Mutating an antibody Fv against YhcF

The site poses a problem of mixed chemistry: a binder has to cover exposed hydrophobic side chains while satisfying the amides, carboxylates and loop backbone around them. The target is YhcF, a GntR-family DNA-binding transcriptional regulator from Bacillaceae. Every structure and binding outcome here is computed, and none is measured.

Target sequence: MTPSFNDDQTIYRQIAHGIENQILGHVFNAEDKLPSLREQALELEVNINTITKSYNVLLDEELIEKRRGLGFFVTSTAYQAILSKRRRQFFETVVPRIKKDMSLLQIETEELVKALIHEQEK

Starting Fv: VH: QVQLVQSGAEVKKPGSSVKVSCKASGGTFKYMAIIWVRQAPGQGLEWMGRIIVANGNTNYAQKFQGRVTITADKSTTTAYMELSSLRSEDTAVYYCARGVFLYDYILIRDWGQGTLVTVSS VL: DIQMTQSPSTLSASVGDRVTITCRASQSILDYLAWYQQKPGKAPKLLIYKASNLRSGVPSRFSGSGSGTEFTLTISSLQPDDFATYYCQQFFLLPETFGQGTKLEIK

Structure prediction before any mutation:
């Protein structure tokens, strides 16, 4: 089963981002074992080299670790590291892009707030 | 290829409980998400809850909170759904399903054959 | 919870017809929508995931479109094997709710 990939990022970065989301969403918790490279390659229908690159991104950021003979595991610091990084990215990159789009689309702050809190007018 | 085989049909009295089993094969069970969905006769599909097998994390639809318990036994590669305080409106076919992860989202891909649970006095 | 509303509830059509079934979400689910086909006495089968992606092995006469709150499933030329009940499901937020279903019947 192949997830939908887009052209904005390389596939291996999209896979790494997806695994980070799984950690943030508690699909994988600290000390959980990730699927093997082969299991992921089969599941995502991508070649094993792509999965290897994805796992190397996670290894380099110390979000996962390899335990000899046992596979890859989520580190005890992964959740907080991802949370801090994604919050920083959100306020430093995503919010400015939203502000620009709101200006172009003539969306007022009040209109956005209403949509975010999903106020029901019945 | 993942296959899900469920336990057989059951007839229950109101007020009792039922526990339906779901045996998985053809994959690595501890990496699965198992979802439970029911379908009353002539009615649509209703999401009940799911379990992340690796860590036991569950989430239940509010309608079933307090009455449903979803568990998994890694040693037998079997998931279970137990529904308590049964009523006649709980008469339905109960499906287990295996979810695949699209990033942090869970998409149902493989379905068990269903287990008919009939609640009557 | 996100409510999913399908229309029509029942659709009568003939072999060869072009059929469109709609699914509306009570709030944006981006493109996190799946379509399932279910025949009587059988488990559902996944047809389309993420609004427009055909599952491997599903005939190309099936297509999906939409994003946000409005989605469609189209069968371009109806075949005898396509008479079934169709369900949409959002998988954006828990609980991952289903539409009420659309029963596609032979005219």
């Amino acid at each position: 089963m192949t997830p939908s990939f887009n052209d904005d990022q390389t596939i291996y970065r999209q896979i790494a981002h997806g695994i980070e989301n799984q950690i943030l969403g508690h699909v994988f918790n600290a000390e959980d074992k990730l699927p093997s490279l082969r299991e992921q390659a089969l599941e995502l229908e991508v070649n094993i080299n792509t999965i290897t690159k994805s796992y190397n991104v996670l290894l380099d950021e110390e979000l996962i670790e390899k335990r000899r003979g046992l596979g890859f595991f989520v580190t005890s610091t992964a959740y907080q590291a991802i949370l801090s990084k994604r919050r920083r990215q959100f306020f430093e990159t995503v919010v400015p892009r939203i502000k620009k789009d709101m200006s172009l689309l003539q969306i007022e702050t009040e209109e956005l707030v209403k949509a975010l809190i999903h106020e029901q007018e019945k | 290829q993942v296959q899900l085989v469920q336990s057989g049909a059951e007839v229950k009295k109101p007020g009792s409980s039922v526990k339906v089993s779901c045996k998985a094969s053809g994959g690595t069970f501890k990496y699965m998400a198992i979802i439970w969905v029911r379908q009353a006769p002539g009615q649509g599909l209703e999401w009940m809850g799911r379990i992340i097998v690796a860590n036991g994390n569950t989430n239940y639809a509010q309608k079933f909170q307090g009455r449903v318990t979803i568990t998994a036994d890694k040693s037998t590669t079997t998931a279970y759904m137990e529904l308590s305080s049964l009523r006649s409106e709980d008469t339905a076919v109960y499906y287990c399903a295996r979810g695949v992860f699209l990033y942090d989202y869970i998409l149902i891909r493989d379905w068990g054959q269903g287990t008919l649970v009939t609640v009557s006095s | 919870d996100i409510q999913m509303t399908q229309s029509p509830s029942t659709l009568s059509a003939s072999v060869g017809d072009r059929v469109t079934i709609t699914c509306r979400a009570s709030q944006s689910i981006l493109d996190y929508l799946a379509w399932y086909q279910q025949k009587p006495g059988k488990a559902p089968k996944l047809l389309i995931y993420k609004a427009s992606n055909l599952r491997s092995g599903v005939p190309s006469r099936f297509s999906g479109s939409g994003s946000g709150t409005e989605f469609t499933l189209t069968i371009s030329s109806l075949q005898p094997d396509d008479f079934a009940t169709y369900y949409c499901q959002q998988f954006f937020l828990l609980p991952e709710t289903f539409g009420q279903g659309t029963k596609l019947e032979i005219k």

Numbering is sequential along each chain. Binder residues are marked heavy or light, and the template is the best design so far.

In the starting model, heavy CDR-H2 meets the target's H26 and V27 loop, and heavy Y31 lies against target L34, P35 and E39. CDR-H3 reaches the helix carrying target Q14 to Q22 and forms a salt bridge from heavy R98 to target E43. Residues from both chains gather around target M1.

Mutant 1. Heavy N to K at position 55, with heavy R to M at position 98, gives a predicted affinity that trails the template's. Heavy N55 hydrogen bonds to the backbone of target H26 and V27, and heavy R98 pairs with target E43. The mutant has no reliable docked position, so its contacts cannot be read. Methionine cannot keep the salt bridge, a plausible cost, but either mutation could be responsible.

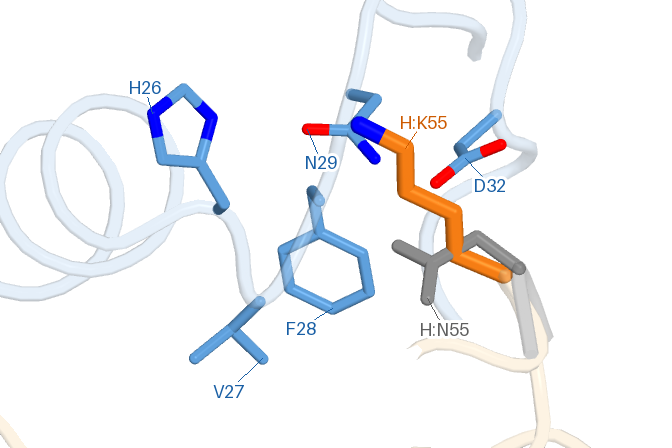
Heavy N to K at position 55, laid onto the template's pose near target H26 to N29 and D32, with the old side chain gray, the new one orange and target residues blue. Throughout, dashed lines are the polar contacts of just the one model drawn; the text counts only contacts that most of the models share.

Mutant 2. Heavy N to R at position 55, with heavy L to A at position 107, is computed to be unfavorable. The pair replaces the amide that binds the target's loop backbone and shortens a leucine resting on target M1. Again the model cannot place the Fv with confidence, and the two effects cannot be separated.

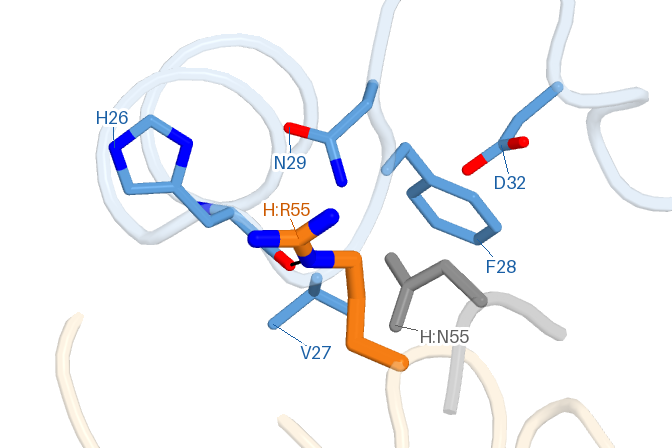
Heavy N to R at position 55, with target H26, V27, F28, N29 and D32.

Mutant 3. Under heavy R to Q at position 109, the predicted affinity moves downward. This CDR-H3 arginine lies against target M1 in the template, while the glutamine mutant finds no dependable binding mode. Lost reach or lost charge may matter, though one contact with the end of a chain hardly explains the result.

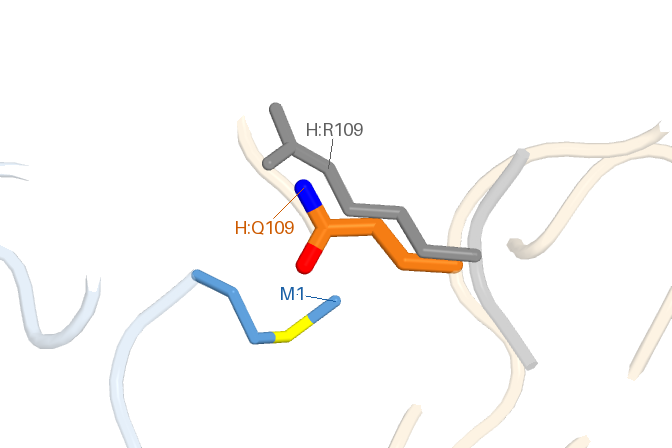
Heavy R to Q at position 109, with target M1.

Mutant 4. The model says heavy N to I at position 55 weakens the interface. Isoleucine cannot make the side-chain hydrogen bonds that asparagine offers the backbone of target H26 and V27, and the docking becomes uncertain. The starting pose may depend on a polar group here. The starting Fv remains the template.

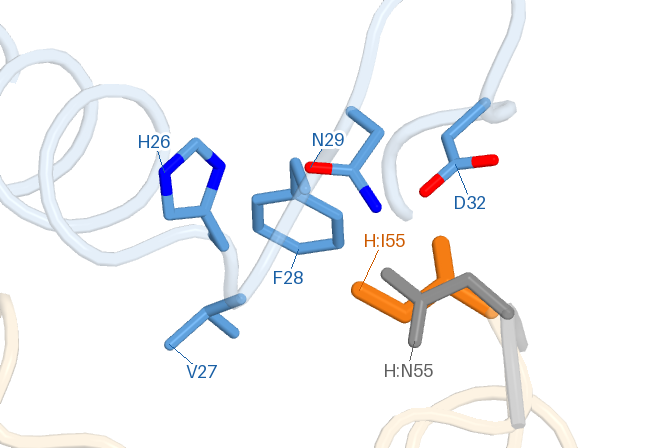
Heavy N to I at position 55, laid onto the template's pose beside target H26 to N29 and D32.

Mutant 5. With heavy I to Y at position 52, the binder is expected to outbind the template. Both CDR-H2 side chains contact target V27, but the pose shifts with tyrosine. Heavy F101 gains target N21 and Q22, and heavy Y103 gains H17 while giving up G18 and a backbone hydrogen bond to Q22. Heavy V100 leaves target M1. The broad ring probably helps by reseating the Fv, including CDR-H3 along the helix. This mutant becomes the template.

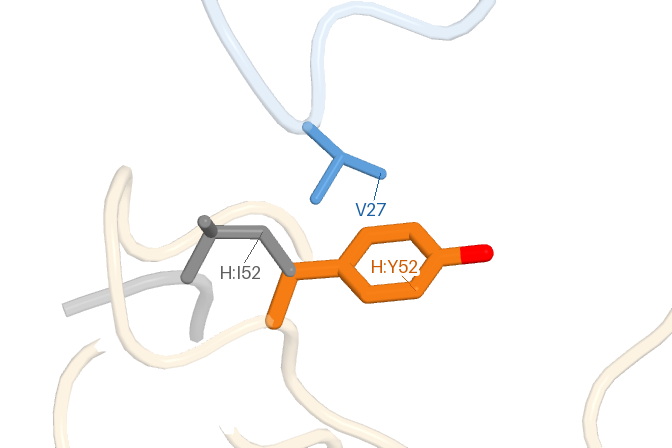
Heavy I to Y at position 52, with target V27.

Mutant 6. Heavy N to R at position 55, now alone, registers as a predicted gain. In this template the asparagine hydrogen bonds only to the backbone of target H26. Arginine lies along target V27 and N29 and forms a salt bridge with D32, while heavy N57 takes over the bond to H26. A long chain with a charged tip seems to suit a loop offering a nonpolar patch beside an acid. The same mutation is part of mutant 2, so the difference may lie in having heavy Y52, keeping heavy L107, or both. Heavy R55 is carried forward.

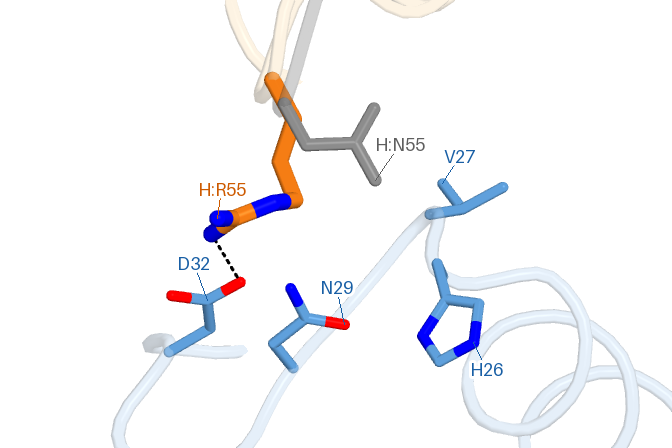
Heavy N to R at position 55, with target H26, V27, N29 and D32.

Mutant 7. Heavy N to L at position 57, with heavy F to Y at position 101, gives a predicted affinity that exceeds the template's. Leucine trades the hydrogen bond to target H26 for contact with V27, joining heavy Y52 and R55 around that valine. Tyrosine keeps the phenylalanine's contacts with target G18, N21 and Q22, and heavy R109 now touches target E45. Fuller burial of the valine could help, as could a more polar ring beside two amides, but neither mutation is tested alone. Both enter the template.

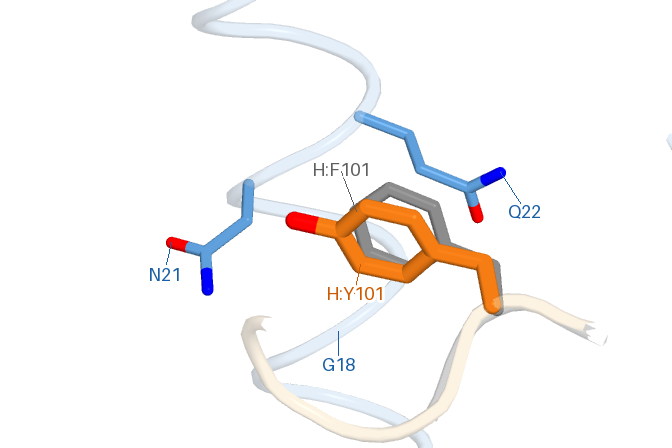
Heavy F to Y at position 101, with target G18, N21 and Q22.

Mutant 8. Heavy Y to V at position 101 is modelled as unfavorable. Tyrosine spans target G18, N21 and Q22, whereas valine reaches only Q22. Glycine leaves an open patch on a helix that a flat ring can cover, and a short branched side chain apparently cannot.

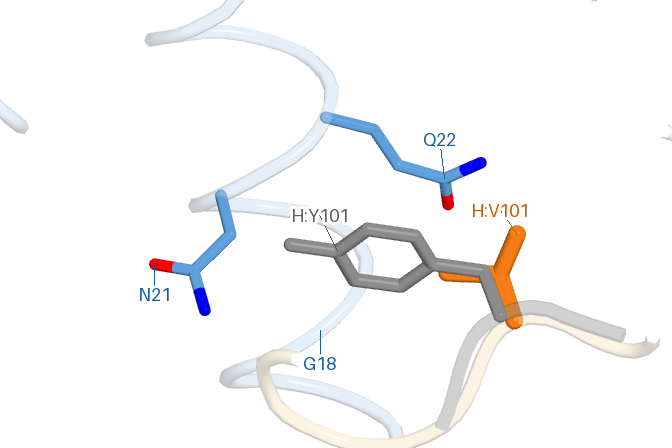
Heavy Y to V at position 101, with target G18, N21 and Q22.

Mutant 9. Under light R to H at position 55 and light E to D at position 96, the computed affinity stays about level. Light R55 touches target M1 in the starting model but has no lasting contact in the present template. Neither does light E96 in CDR-L3, nor either replacement, which fits the neutral result. The template is unchanged.

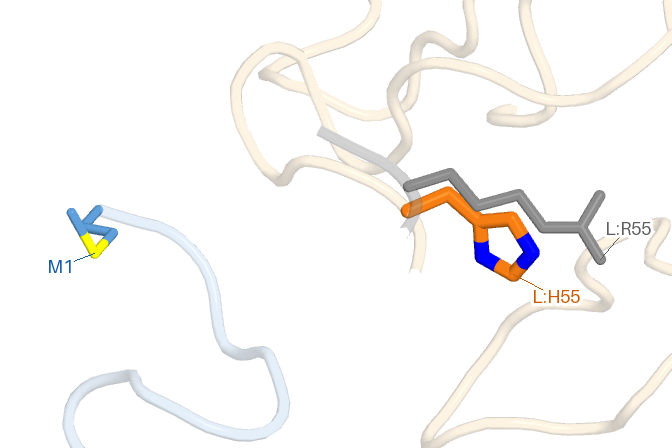
Light R to H at position 55, with target M1.

Mutant 10. The model says heavy M to I at position 32, with light E to D at position 96, weakens the interface. Heavy M32 makes no consistent target contact and isoleucine only grazes target E43, while light position 96 stays out of contact. Nearby, heavy T28 loses its hydrogen bond to target E39 and instead bonds to and rests on E43. A branched residue may reshape CDR-H1. Since light D96 also appears in the neutral mutant 9, suspicion leans toward heavy I32, without proof.

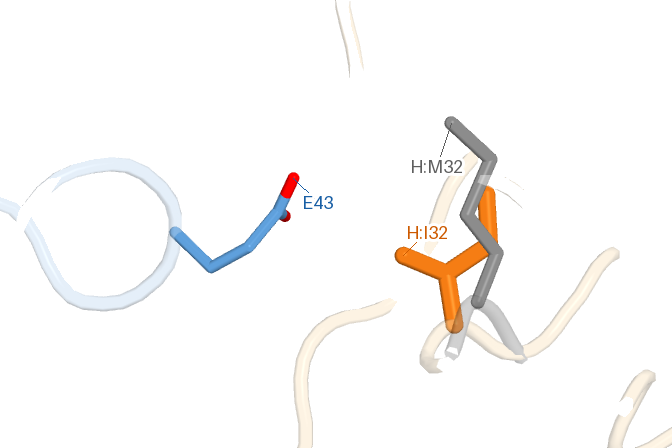
Heavy M to I at position 32, with target E43.

Mutant 11. With heavy L to A at position 57, the binder is expected to underperform the template. Alanine falls short of target V27, and heavy R55 loses its contact with that valine too. The leucine therefore seems both to cover the valine and to support its neighbor. This argues for bulk here, though it does not settle which mutation drives mutant 7.

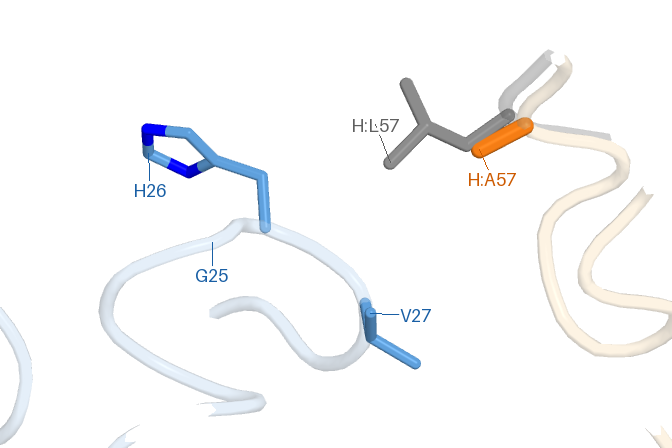
Heavy L to A at position 57, with target G25, H26 and V27.

Mutant 12. Heavy M to I at position 32, with heavy A to V at position 33, comes out as a predicted loss. Neither original residue holds a target contact. Isoleucine again brushes target E43, valine adds no contact, and the backbone of heavy T28 again bonds to E43. Two weaker mutants now share heavy I32, which suggests a disturbed CDR-H1, although heavy V33 may contribute.

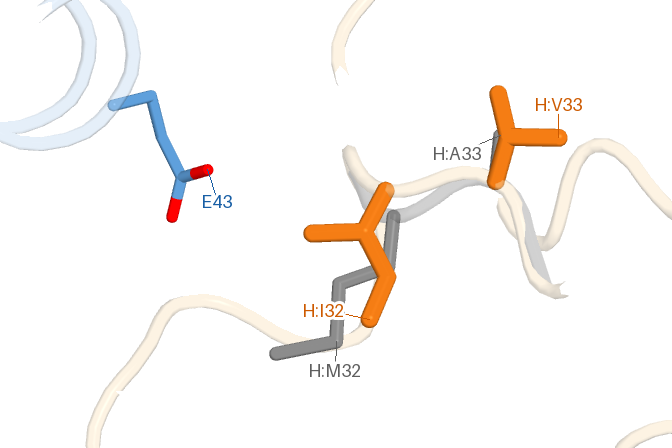
Heavy M to I at position 32 and A to V at position 33, with target E43.

Mutant 13. Heavy K to Q at position 30 gives a predicted affinity roughly equal to the template's. In the starting model this lysine sits near the like charge of target K33, but in the present template neither it nor glutamine engages the target. There may be little repulsion left to relieve. Lysine stays.

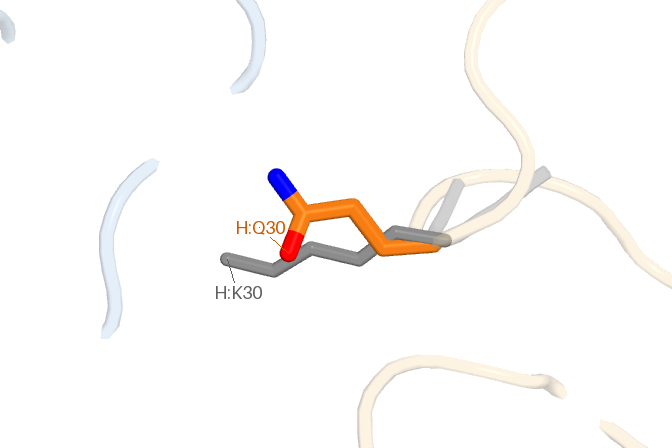
Heavy K to Q at position 30, with no target residue close enough to draw.

Mutant 14. Heavy Y to L at position 103, with light Y to W at position 49, is computed to be unfavorable. Leucine keeps target Q14 and the backbone hydrogen bond to N21 but loses H17, and heavy Y101 slips off target G18. In the light framework, tryptophan reaches target M1 through S4 where tyrosine has no stable contact, and heavy L57 gains target H26. Contact with a probably mobile terminus may be poor compensation for a looser hold on the helix, but the two mutations are not separated.

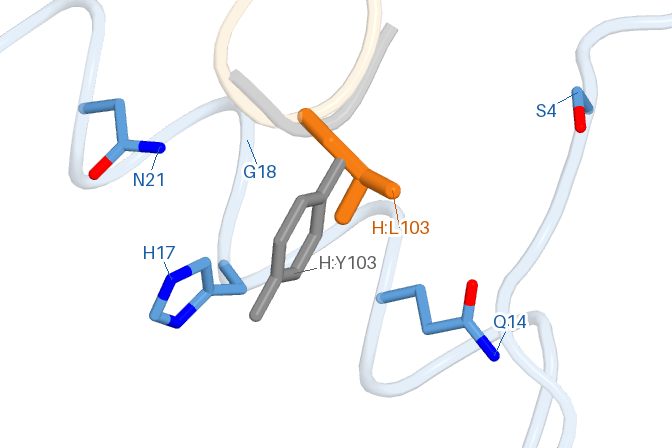
Heavy Y to L at position 103, with target S4, Q14, H17, G18 and N21.

The best design overall is mutant 7, carrying heavy Y52, R55, L57 and Y101 with an unchanged light chain. Its predicted binding is far better than that of the starting Fv, and its modelled interface is moderately confident.

Final Fv: VH: QVQLVQSGAEVKKPGSSVKVSCKASGGTFKYMAIIWVRQAPGQGLEWMGRIYVARGLTNYAQKFQGRVTITADKSTTTAYMELSSLRSEDTAVYYCARGVYLYDYILIRDWGQGTLVTVSS VL: DIQMTQSPSTLSASVGDRVTITCRASQSILDYLAWYQQKPGKAPKLLIYKASNLRSGVPSRFSGSGSGTEFTLTISSLQPDDFATYYCQQFFLLPETFGQGTKLEIK

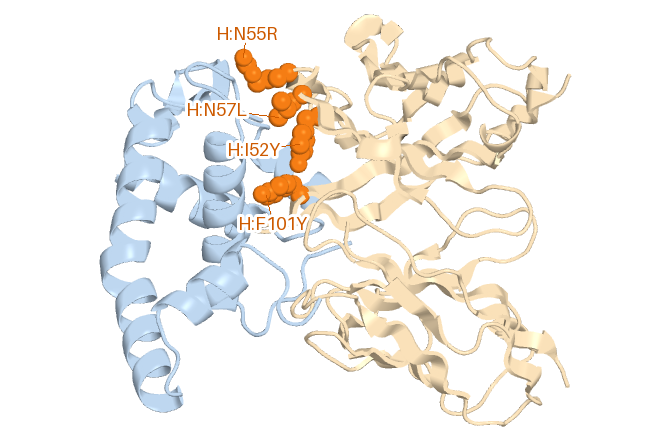
The whole final complex, with the target pale blue, the binder pale orange and the side chains that differ from the start as orange spheres.

The predictions favor a binder that surrounds target V27, using an aromatic at heavy 52, a sizeable aliphatic at heavy 57 and, in that setting, an arginine at heavy 55 that reaches target D32. On the helix they favor rings: heavy Y101 over target G18, N21 and Q22 and, less certainly, heavy Y103 against Q14 and H17.

The modelled interface also pairs heavy R98 with target E43 and heavy R109 with E45, so positive charge is worth keeping at both. Heavy Y31 covers target F28, L34 and P35, heavy T28 bonds to E39, and light N53 bonds to S4, though none of these three is tested by mutation. The predictions argue against small side chains at heavy 57 and 101, against isoleucine at heavy 55 in the starting context, and probably against isoleucine at heavy 32. They show no benefit from the changes tried at heavy 30 or light 55 and 96, which make no lasting contact with the target.